The target is the plasmid stabilization system protein (its residues carry no prefix below): MVTVAYHPHFEKTIRKISDARVREHVKQQIIKVIENPSTGKPMRYCRKQTREVYIPPFRLSYWYDKRQDTIVFLALYHKDEQ

The starting antibody Fv, with heavy (H:) and light (L:) chains each numbered sequentially: VH: QVQLVQSGAEVKKPGSSVKVSCKASGGSVVKTPNSWVRQAPGQGLEWMGWILPLLDYRNYAQKFQGRVIITADESSNTAYMELNSLKSEDTAVYYCAKPDDGMGGLIIIGFGQPLSIWGQGTMVTVSS VL: DIVLTQTPLSLPVSLGDQASISCRSSQSLVRSNGKSSLHWYLQKPGQSPKLLIYKTSNQASGVPDRFSGSGSGTDFTLKISRVEAEDLGVYFCSQAHSRFPFTFGAGTKLELK

Predicted structure:
């Protein structure tokens, strides 16, 4: 298993999801990433080792360094937010 | 510096349930995984399961599936382990244990991280 | 489940002896970073387990230099270069590698001859 890190803001973002079904789905997708960090698509135009998973209506952004066996959850954001 | 203080010893009858509490001080019980490990008298350590409270992600050893419920409560900074349908074989010391909390602006949790912080243990005796 | 087999189960020593405890895993514990999530704990009589060595070879905080860990794959060793009275107790290896459940070895009792 990998080492996982995140900012307290990431925790708060998950807690702000009001729909219980959506919140549970988001949590399950985060668990899948923890269990298999290569699941997310590499970002072509982002920092190296950044990956993303689409969890409608959100996107989960995370950094994964295989050398350090470490994930950093960066953001959970709504695609349409401006 | 982080301490885990568990609830007191319990004597239970077969078929009943027990709920052991594990209160953290000097750190957080909800920021990192919280594990439960038991030790029967004169025996080794047996991992029962854990919870990652952020995700409400639980995993139990197959032996305890359907009998154990592990929870965490942020407001009281307390984790709980409930074991149902008790048998004489469940007589043991029950430990809560966790890795260190994170540092700086990051919260660090590790699947596969060592259990660096242990509670004092709770003796649960199951007898007729 | 990953089974950890410790040998010996009992290790009688004199103070000042070198002691060596083996832990063998039923499955390879290889990680991408080269270190396995194989940990060592000491349980003294009447106490909770205490972390000694984590991820094969790293000493936990406050652990004396006489304790060292080594190994890879399926075979792991804890060594004590000079046994002191405070080192007596039961030693457990544990794994938290890649899937549940996490498991412990049966323990090795380090005791005086």
């Amino acid at each position: 298993m990998v080492t996982v890190a995140y900012h307290p803001h990431f925790e708060k973002t998950i807690r702000k999801i009001s729909d219980a079904r959506v919140r549970e789905h988001v949590k399950q997708q985060i668990i899948k990433v923890i269990e298999n960090p290569s699941t997310g698509k590499p970002m072509r135009y982002c920092r190296k080792q950044t990956r993303e998973v689409y969890i409608p209506p959100f996107r989960l952004s995370y950094w994964y360094d295989k050398r350090q066996d470490t994930i950093v959850f960066l953001a959970l954001y709504h695609k349409d937010e401006q | 510096q982080v301490q885990l203080v568990q609830s007191g010893a319990e004597v239970k009858k077969p078929g009943s349930s027990v709920k052991v509490s594990c209160k953290a001080s000097g750190g957080s019980v909800v920021k990192t995984p919280n594990s439960w490990v038991r030790q029967a008298p004169g025996q080794g350590l047996e991992w029962m399961g854990w919870i990652l409270p952020l995700l409400d992600y639980r995993n139990y050893a197959q032996k305890f599936q359907g009998r154990v419920i592990i929870t965490a409560d942020e407001s009281s900074n307390t984790a709980y382990m409930e074991l149902n349908s008790l048998k004489s074989e469940d007589t043991a010391v029950y430990y809560c244990a966790k890795p260190d909390d994170g540092m700086g602006g990051l919260i660090i949790i590790g699947f596969g991280q060592p259990l660096s912080i242990w509670g004092q243990g709770t003796m649960v005796t199951v007898s007729s | 489940d990953i089974v950890l087999t410790q040998t010996p189960l009992s290790l009688p020593v004199s103070l000042g002896d070198q002691a060596s405890i083996s832990c063998r895993s039923s499955q390879s514990l290889v990680r991408s970073n080269g270190k396995s999530s194989l940990h060592w704990y000491l349980q003294k009589p009447g106490q909770s387990p205490k972390l000694l060595i984590y991820k094969t070879s790293n000493q936990a905080s406050g652990v004396p230099d006489r304790f060292s860990g080594s190994g890879s794959g399926t075979d792991f060793t804890l060594k004590i270069s000079r046994v002191e009275a405070e080192d007596l107790g039961v030693y457990f290896c544990s794994q938290a590698h890649s899937r549940f459940p996490f498991t412990f070895g049966a323990g090795t009792k380090l005791e005086l001859k």

Nothing here is measured; all structures and binding effects are computational predictions.

## Trial 1: H:L55E and L:S98N

H:Leu55, in CDR-H2, rests against Lys27, Ile30 and Ile31 on a target helix, while L:Ser98 only grazes Met1. Together, H:L55E and L:S98N are predicted to impair binding. The variant has no reliable placement, so its contacts are unknown. A carboxylate beside isoleucines is a plausible cause, since burying charge is costly. The starting design remains the current lead.

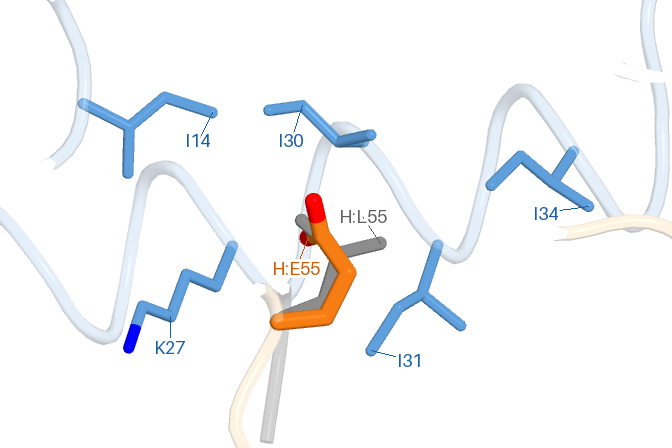
H:L55E laid onto the earlier pose near Lys27, Ile30 and Ile31, with the old side chain gray, the new one orange and target residues blue. The close-ups each come from a single predicted structure, whose polar contacts are dashed; the text counts only contacts that most of the models share.

## Trial 2: H:D56N, H:L106T and L:F100R

H:Leu106 leans on His7; H:Asp56 brushes Lys27, and L:Phe100 brushes Met1. Assuming the binder acquires H:D56N, H:L106T and L:F100R, the complex is predicted to be less stable. No dependable pose emerges. Threonine may cover His7 less well than leucine, but the charge changes could also be responsible.

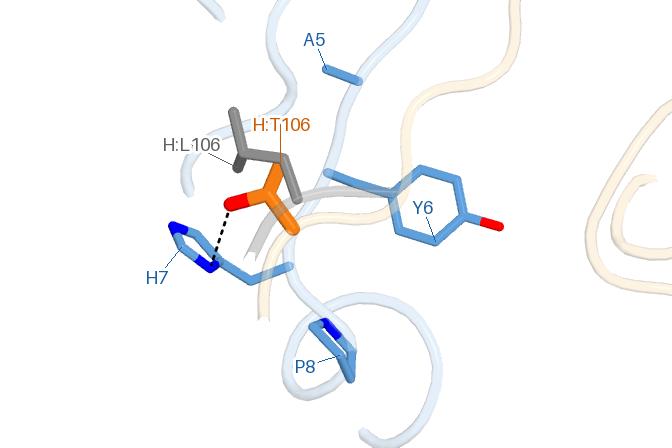
H:L106T beside Ala5, Tyr6, His7 and Pro8.

## Trial 3: H:I107L, H:Q113L and L:R31G

H:Ile107 pairs its backbone with Tyr6 and touches Tyr6 and Pro8. H:Gln113 skims Thr3. L:Arg31 lies against Met1, hydrogen-bonds to its backbone and forms a salt bridge with Asp69. Modelling places H:I107L, H:Q113L and L:R31G about level with the current lead, which stays.

H:Leu107 keeps Tyr6 but loses Pro8, the other new residues make no lasting contact, and L:Asn33 reaches Gln68. The exposed salt bridge may be worth little, as water competes for both charges.

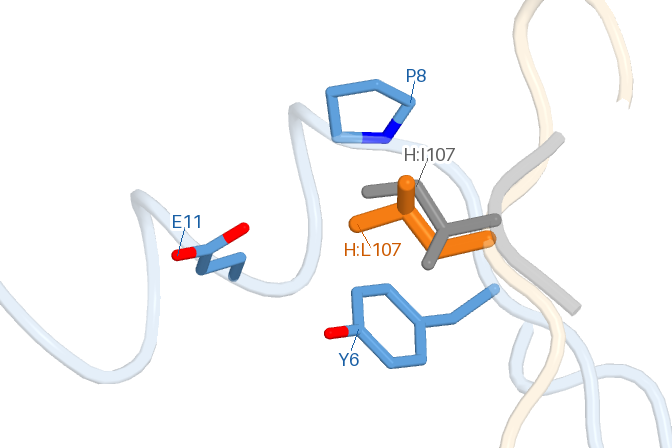
H:I107L with Tyr6, Pro8 and Glu11.

## Trial 4: H:L106F, L:S32R and L:F100Y

H:Leu106 covers His7, L:Ser32 hydrogen-bonds to the Lys66 backbone, and L:Phe100 just reaches Met1. The variant with H:L106F, L:S32R and L:F100Y shows a predicted loss in affinity. Its position on the target is uncertain. Arginine may be repelled by Lys66 and Arg67, or phenylalanine may fit poorly against His7.

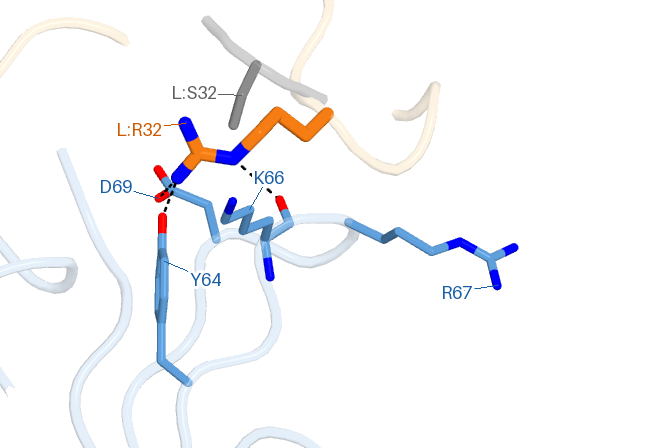
L:S32R near Tyr64, Lys66, Arg67 and Asp69.

## Trial 5: H:F111I and H:Q113L

In CDR-H3, H:Phe111 sits against Met1 and H:Gln113 lightly touches Thr3. Once H:F111I and H:Q113L are in the sequence, predicted affinity is essentially unchanged, and neither is kept. Isoleucine still meets Met1, H:Leu113 has no persistent partner, and H:Tyr57 now presses against Glu35. Covering Met1 apparently does not require a ring.

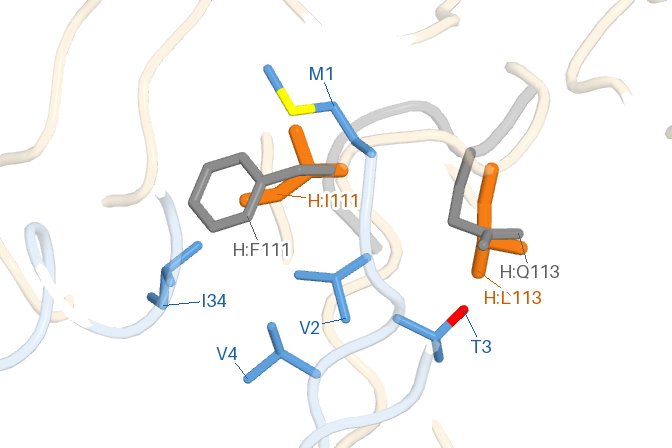
H:F111I and H:Q113L around Met1, Thr3 and Val4.

## Trial 6: H:G105A, H:I107W and L:S98I

H:Gly105 skirts His7 and Pro8, H:Ile107 engages Tyr6 and Pro8, and L:Ser98 is marginal to Met1. Combining H:G105A, H:I107W and L:S98I is expected to weaken binding. The complex cannot be modelled with confidence. Tryptophan may crowd the backbone pairing at Tyr6, or the loop may need glycine's freedom to turn.

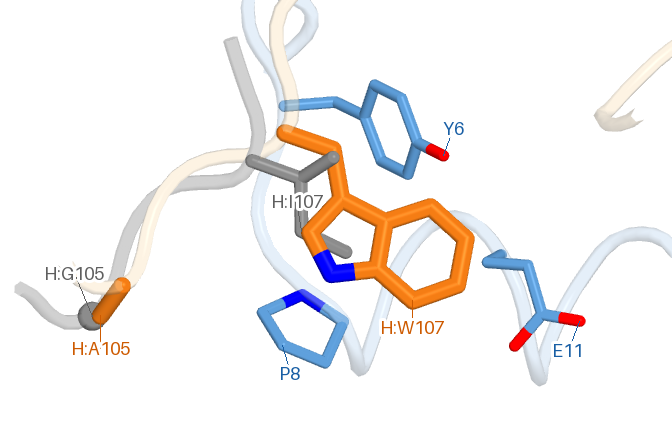
H:I107W and H:G105A near Tyr6, Pro8 and Glu11.

## Trial 7: H:L54I, H:L55M and H:F111M

H:Leu54 nestles against Tyr6, Glu11 and Ile14, H:Leu55 against Lys27, Ile30 and Ile31, and H:Phe111 against Met1. Assuming the binder acquires H:L54I, H:L55M and H:F111M, the complex is expected to be much less stable. No trustworthy pose remains. All the replacements are hydrophobic, which suggests that shape matters here as well as greasiness.

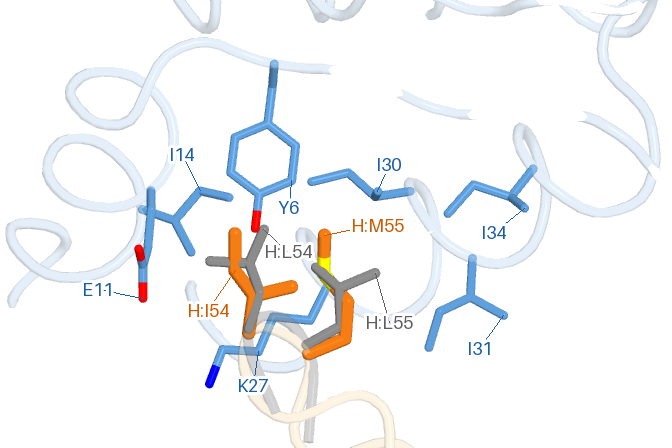
H:L55M and H:L54I among Tyr6, Ile14, Ile30 and Ile31.

## Trial 8: H:L54M, H:I107T and H:I109M

H:Leu54 touches Tyr6, Glu11 and Ile14. H:Ile107 and H:Ile109 pair their backbones with Tyr6 and Val4 respectively; the first also contacts Tyr6 and Pro8, the second Val4 and Tyr6. Prediction puts H:L54M, H:I107T and H:I109M roughly level with the current lead, so they are set aside.

H:Met54 trades Ile14 for Phe10, H:Thr107 loses Pro8, and H:Met109 retains isoleucine's partners. The backbone bonds survive, perhaps explaining the tolerance: strand pairing can accommodate different side chains.

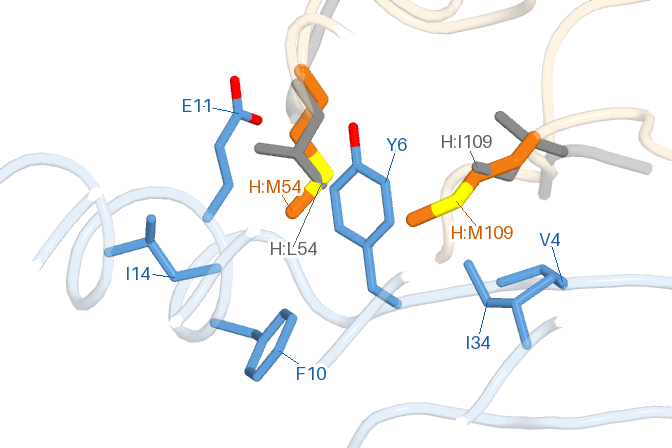
H:L54M and H:I109M with Val4, Tyr6, Phe10 and Glu11.

## Trial 9: H:L54G, H:L55R and H:F111V

H:Leu54 and H:Leu55 cover the patch around Tyr6, Ile14, Ile30 and Ile31, while H:Phe111 meets Met1. The variant carrying H:L54G, H:L55R and H:F111V shows a large computed loss in affinity. It finds no credible pose. Glycine and valine remove hydrophobic surface, and arginine brings positive charge toward Lys27; any of these could contribute.

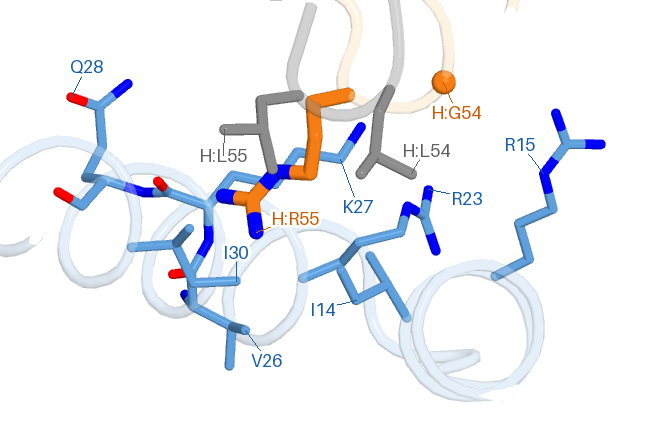
H:L55R and H:L54G laid onto the earlier pose near Ile14, Lys27 and Ile30.

## Trial 10: H:Y57W, L:S37I and L:S98D

H:Tyr57 lies against Ile31 and hydrogen-bonds to Glu35. L:Ser37 has no regular target partner, and L:Ser98 grazes Met1. Once H:Y57W, L:S37I and L:S98D are in the sequence, predicted affinity is higher, and this becomes the current lead.

H:Trp57 gives up the hydrogen bond but spreads across Met1, Ile31, Ile34 and Glu35. The light-chain replacements add no contacts themselves, although L:Asn33 now meets Gln68 and Asp69, and H:Asp56 approaches the like-charged Glu24. Wider hydrophobic coverage by tryptophan is the likeliest explanation, though it is not tested alone.

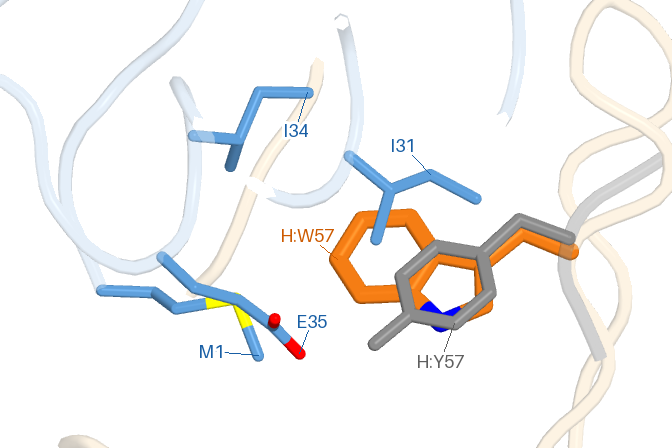
H:Y57W with Met1, Ile31, Ile34 and Glu35.

## Trial 11: H:L54M, H:I109M and L:R99K

H:Leu54 now touches Tyr6 and Glu11, H:Ile109 pairs with Val4 and contacts Val4 and Tyr6, and L:Arg99 makes no stable contact. Adding H:L54M, H:I109M and L:R99K is predicted to improve binding, and all are carried forward.

H:Met54 adds Phe10, H:Met109 keeps the same partners, and L:Lys99 stays clear. Elsewhere H:Phe111 gains Val4 and Ile34, and L:Ala96 forms a backbone bond with Met1 as L:Arg31 loses its own. Flexible methionines may let the interface settle. They brought no predicted gain in trial 8, so accompanying residues appear to matter.

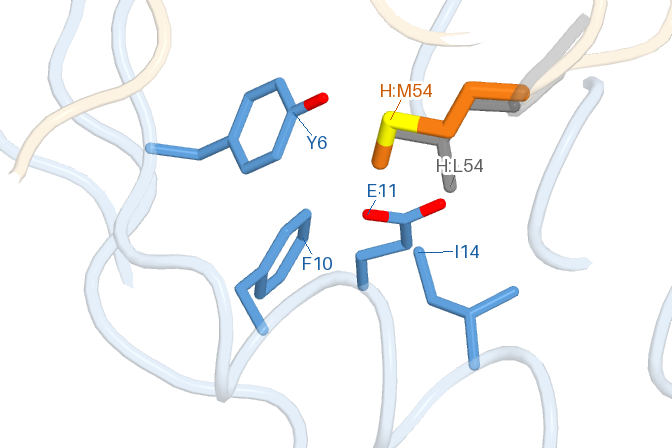
H:L54M with Tyr6, Phe10, Glu11 and Ile14.

## Trial 12: H:G112N and L:N33S

H:Gly112 only skims Met1, while L:Asn33 rests on Gln68 and Asp69. Assuming the binder acquires H:G112N and L:N33S, the complex is predicted to be more stable, making this the current lead.

H:Asn112 hydrogen-bonds to the Met1 backbone and to Thr3, and L:Ser33 lightly brushes the loop region from Lys66 to Asp69. The contacts of H:Met54 with Phe10 and L:Ala96 with Met1 lapse. Asparagine's amide both donates and accepts hydrogen bonds, and may secure the target's N-terminus well enough to outweigh those losses.

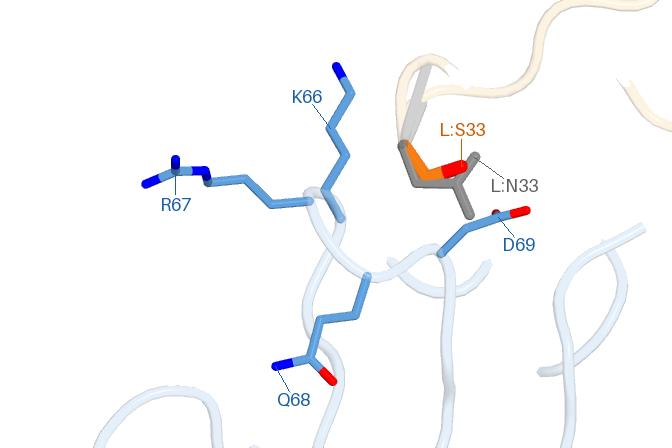
L:N33S beside Lys66, Arg67, Gln68 and Asp69.

## Trial 13: H:P33V, H:I108Y and L:H97Y

H:Pro33 makes no sustained contact, H:Ile108 grazes Thr3, Val4 and Ala5, and L:His97 shares a backbone hydrogen bond with Met1. Modelling ranks H:P33V, H:I108Y and L:H97Y above the current lead, which they replace.

H:Tyr108 lies across Thr3 and Ala5, L:Tyr97 preserves the backbone bond, and H:Val33 stays off the target. H:Met109 also reaches Ile34 and Phe73, and L:Ser33 settles against Gln68. A flat ring suits the small side chains on this strand, but the gain could equally come from loop adjustments that seat H:Met109 deeper.

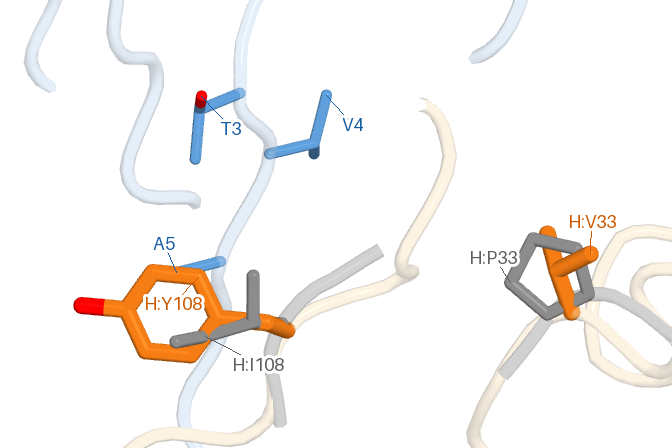
H:I108Y and H:P33V with Thr3, Val4 and Ala5.

## Trial 14: H:W57A, L:R31H and L:S33P

H:Trp57 spans Met1, Ile31, Ile34 and Glu35. L:Arg31 touches Met1 and salt-bridges Asp69, and L:Ser33 meets Gln68. The variant with H:W57A, L:R31H and L:S33P shows a large predicted loss in affinity.

Alanine scarcely reaches Ile31. L:His31 bonds to the Met1 backbone and touches Asp69 without a salt bridge, while proline grazes Arg67. H:Met109 loses Ile34, L:Ser32 its bond to Lys66, and L:Lys99 its contact with Met1. Since trial 3 tolerated losing L:Arg31, the missing tryptophan is the stronger suspect, although proline may also distort CDR-L1.

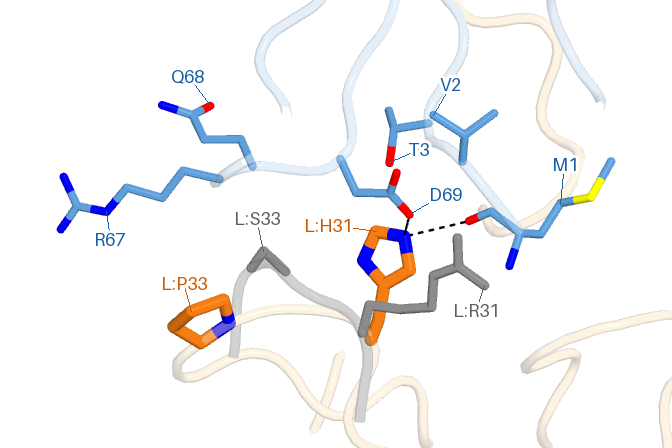
L:R31H and L:S33P near Met1, Arg67, Gln68 and Asp69.

## Trial 15: H:V30N, H:K31E and L:I37L

H:Val30 brushes Glu11 and Arg15, H:Lys31 hydrogen-bonds through its backbone to Tyr6, and L:Ile37 has no steady partner. Once H:V30N, H:K31E and L:I37L are in the sequence, computed affinity is about the same, and the current lead stands. H:Asn30 bonds to Glu11, while H:Glu31 keeps the Tyr6 bond but brings like charge near Glu11; these effects may cancel. L:Leu37 remains uninvolved.

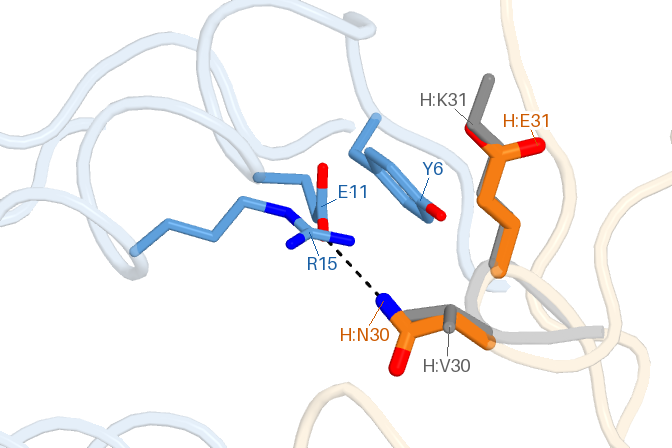
H:K31E and H:V30N near Tyr6, Glu11 and Arg15.

## Trial 16: H:K31E, L:K35N and L:D98T

H:Lys31 offers its backbone to Tyr6, L:Lys35 makes no lasting contact, and L:Asp98 skims Met1. Introducing H:K31E, L:K35N and L:D98T is expected to make little difference to binding, and none is retained. Contacts at these positions are unchanged. The Tyr6 bond uses the main chain, which likely explains why it survives charge reversal.

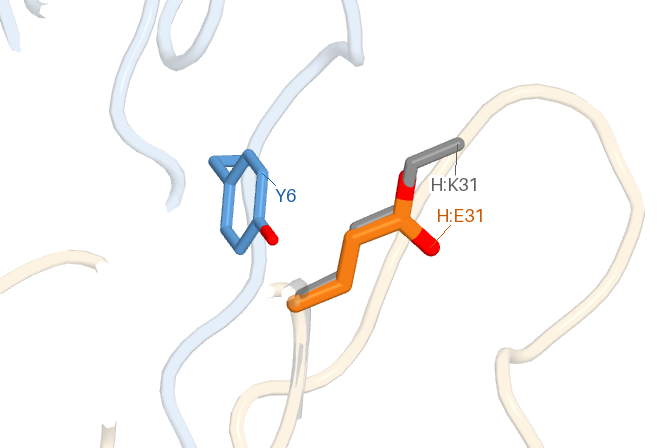
H:K31E beside Tyr6.

## Trial 17: H:I107Y, H:Y108T and L:S32W

H:Ile107 engages Tyr6 and Pro8, H:Tyr108 covers Thr3 and Ala5, and L:Ser32 touches Lys66 and bonds to its backbone. Assuming the binder acquires H:I107Y, H:Y108T and L:S32W, the modelled complex is less stable.

H:Tyr107 keeps isoleucine's contacts, but H:Thr108 only grazes Val4, Ala5 and Tyr6. L:Trp32 touches Lys66 without the hydrogen bond. Losing that bond, thinner coverage of the strand, or both may account for the decline.

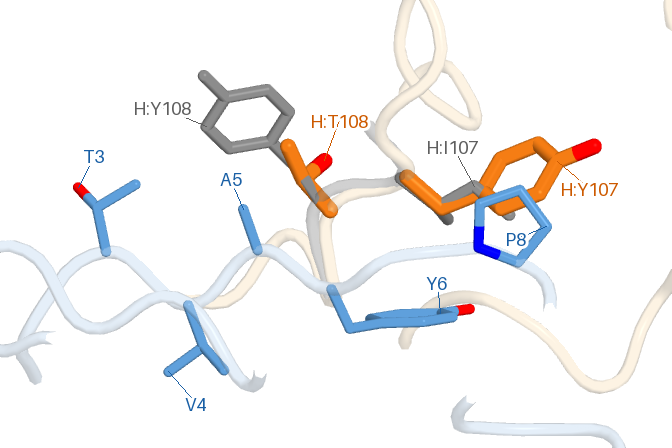
H:I107Y and H:Y108T along the target from Thr3 to Pro8.

## Trial 18: H:V30Y, H:P53L and H:Y108K

H:Val30 lightly touches Glu11 and Arg15, H:Pro53 has no consistent contact, and H:Tyr108 covers Thr3 and Ala5. Prediction places H:V30Y, H:P53L and H:Y108K about level with the current lead, which stays. H:Tyr30 rests against Glu11 and Arg15, H:Leu53 stays clear, and H:Lys108 merely brushes Val4 and Ala5. Contact gained at one site may offset contact lost at the other, or the ring at H:108 may be dispensable.

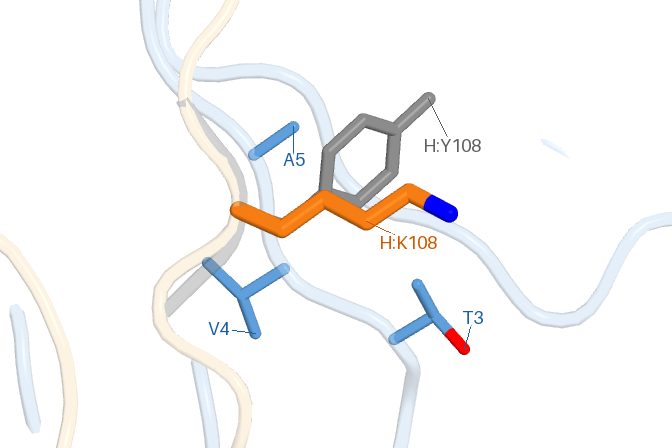
H:Y108K with Thr3, Val4 and Ala5.

## What this target wants

The best design is that of trial 13, which accumulates the substitutions of trials 10 to 13 and is predicted to bind far better than the start: VH: QVQLVQSGAEVKKPGSSVKVSCKASGGSVVKTVNSWVRQAPGQGLEWMGWILPMLDWRNYAQKFQGRVIITADESSNTAYMELNSLKSEDTAVYYCAKPDDGMGGLIYMGFNQPLSIWGQGTMVTVSS VL: DIVLTQTPLSLPVSLGDQASISCRSSQSLVRSSGKSILHWYLQKPGQSPKLLIYKTSNQASGVPDRFSGSGSGTDFTLKISRVEAEDLGVYFCSQAYDKFPFTFGAGTKLELK

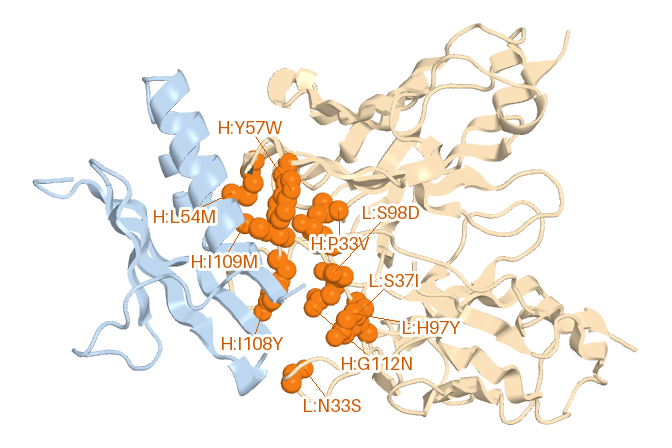
The whole final complex, with the target pale blue, the binder pale orange and side chains that differ from the start as orange spheres.

The predictions favor a CDR-H3 that pairs with the target's first strand, through H:107 to Tyr6 and H:109 to Val4. Isoleucine, leucine and threonine all appear acceptable at H:107. The preferred design has leucine at H:106 against His7, tyrosine at H:108 over Thr3 and Ala5, and hydrophobic H:Met109 and H:Phe111 reaching Val4 and Ile34. Polar H:Asn112 secures Met1 and Thr3.

Against the helices, the predictions favor hydrophobic side chains of particular shapes: methionine or leucine at H:54, leucine at H:55, and broad tryptophan at H:57. In the light chain, small L:Ser32 supplies a hydrogen bond to Lys66, while the L:Arg31 salt bridge seems less important.

The changes to avoid are replacing H:Leu55 or H:Leu106, stripping the side chain from H:54 or H:57, and putting bulky residues at L:32 or large aromatics at H:107. Each occurs only in variants with weaker predicted binding, but always alongside other substitutions, so individual blame remains an inference.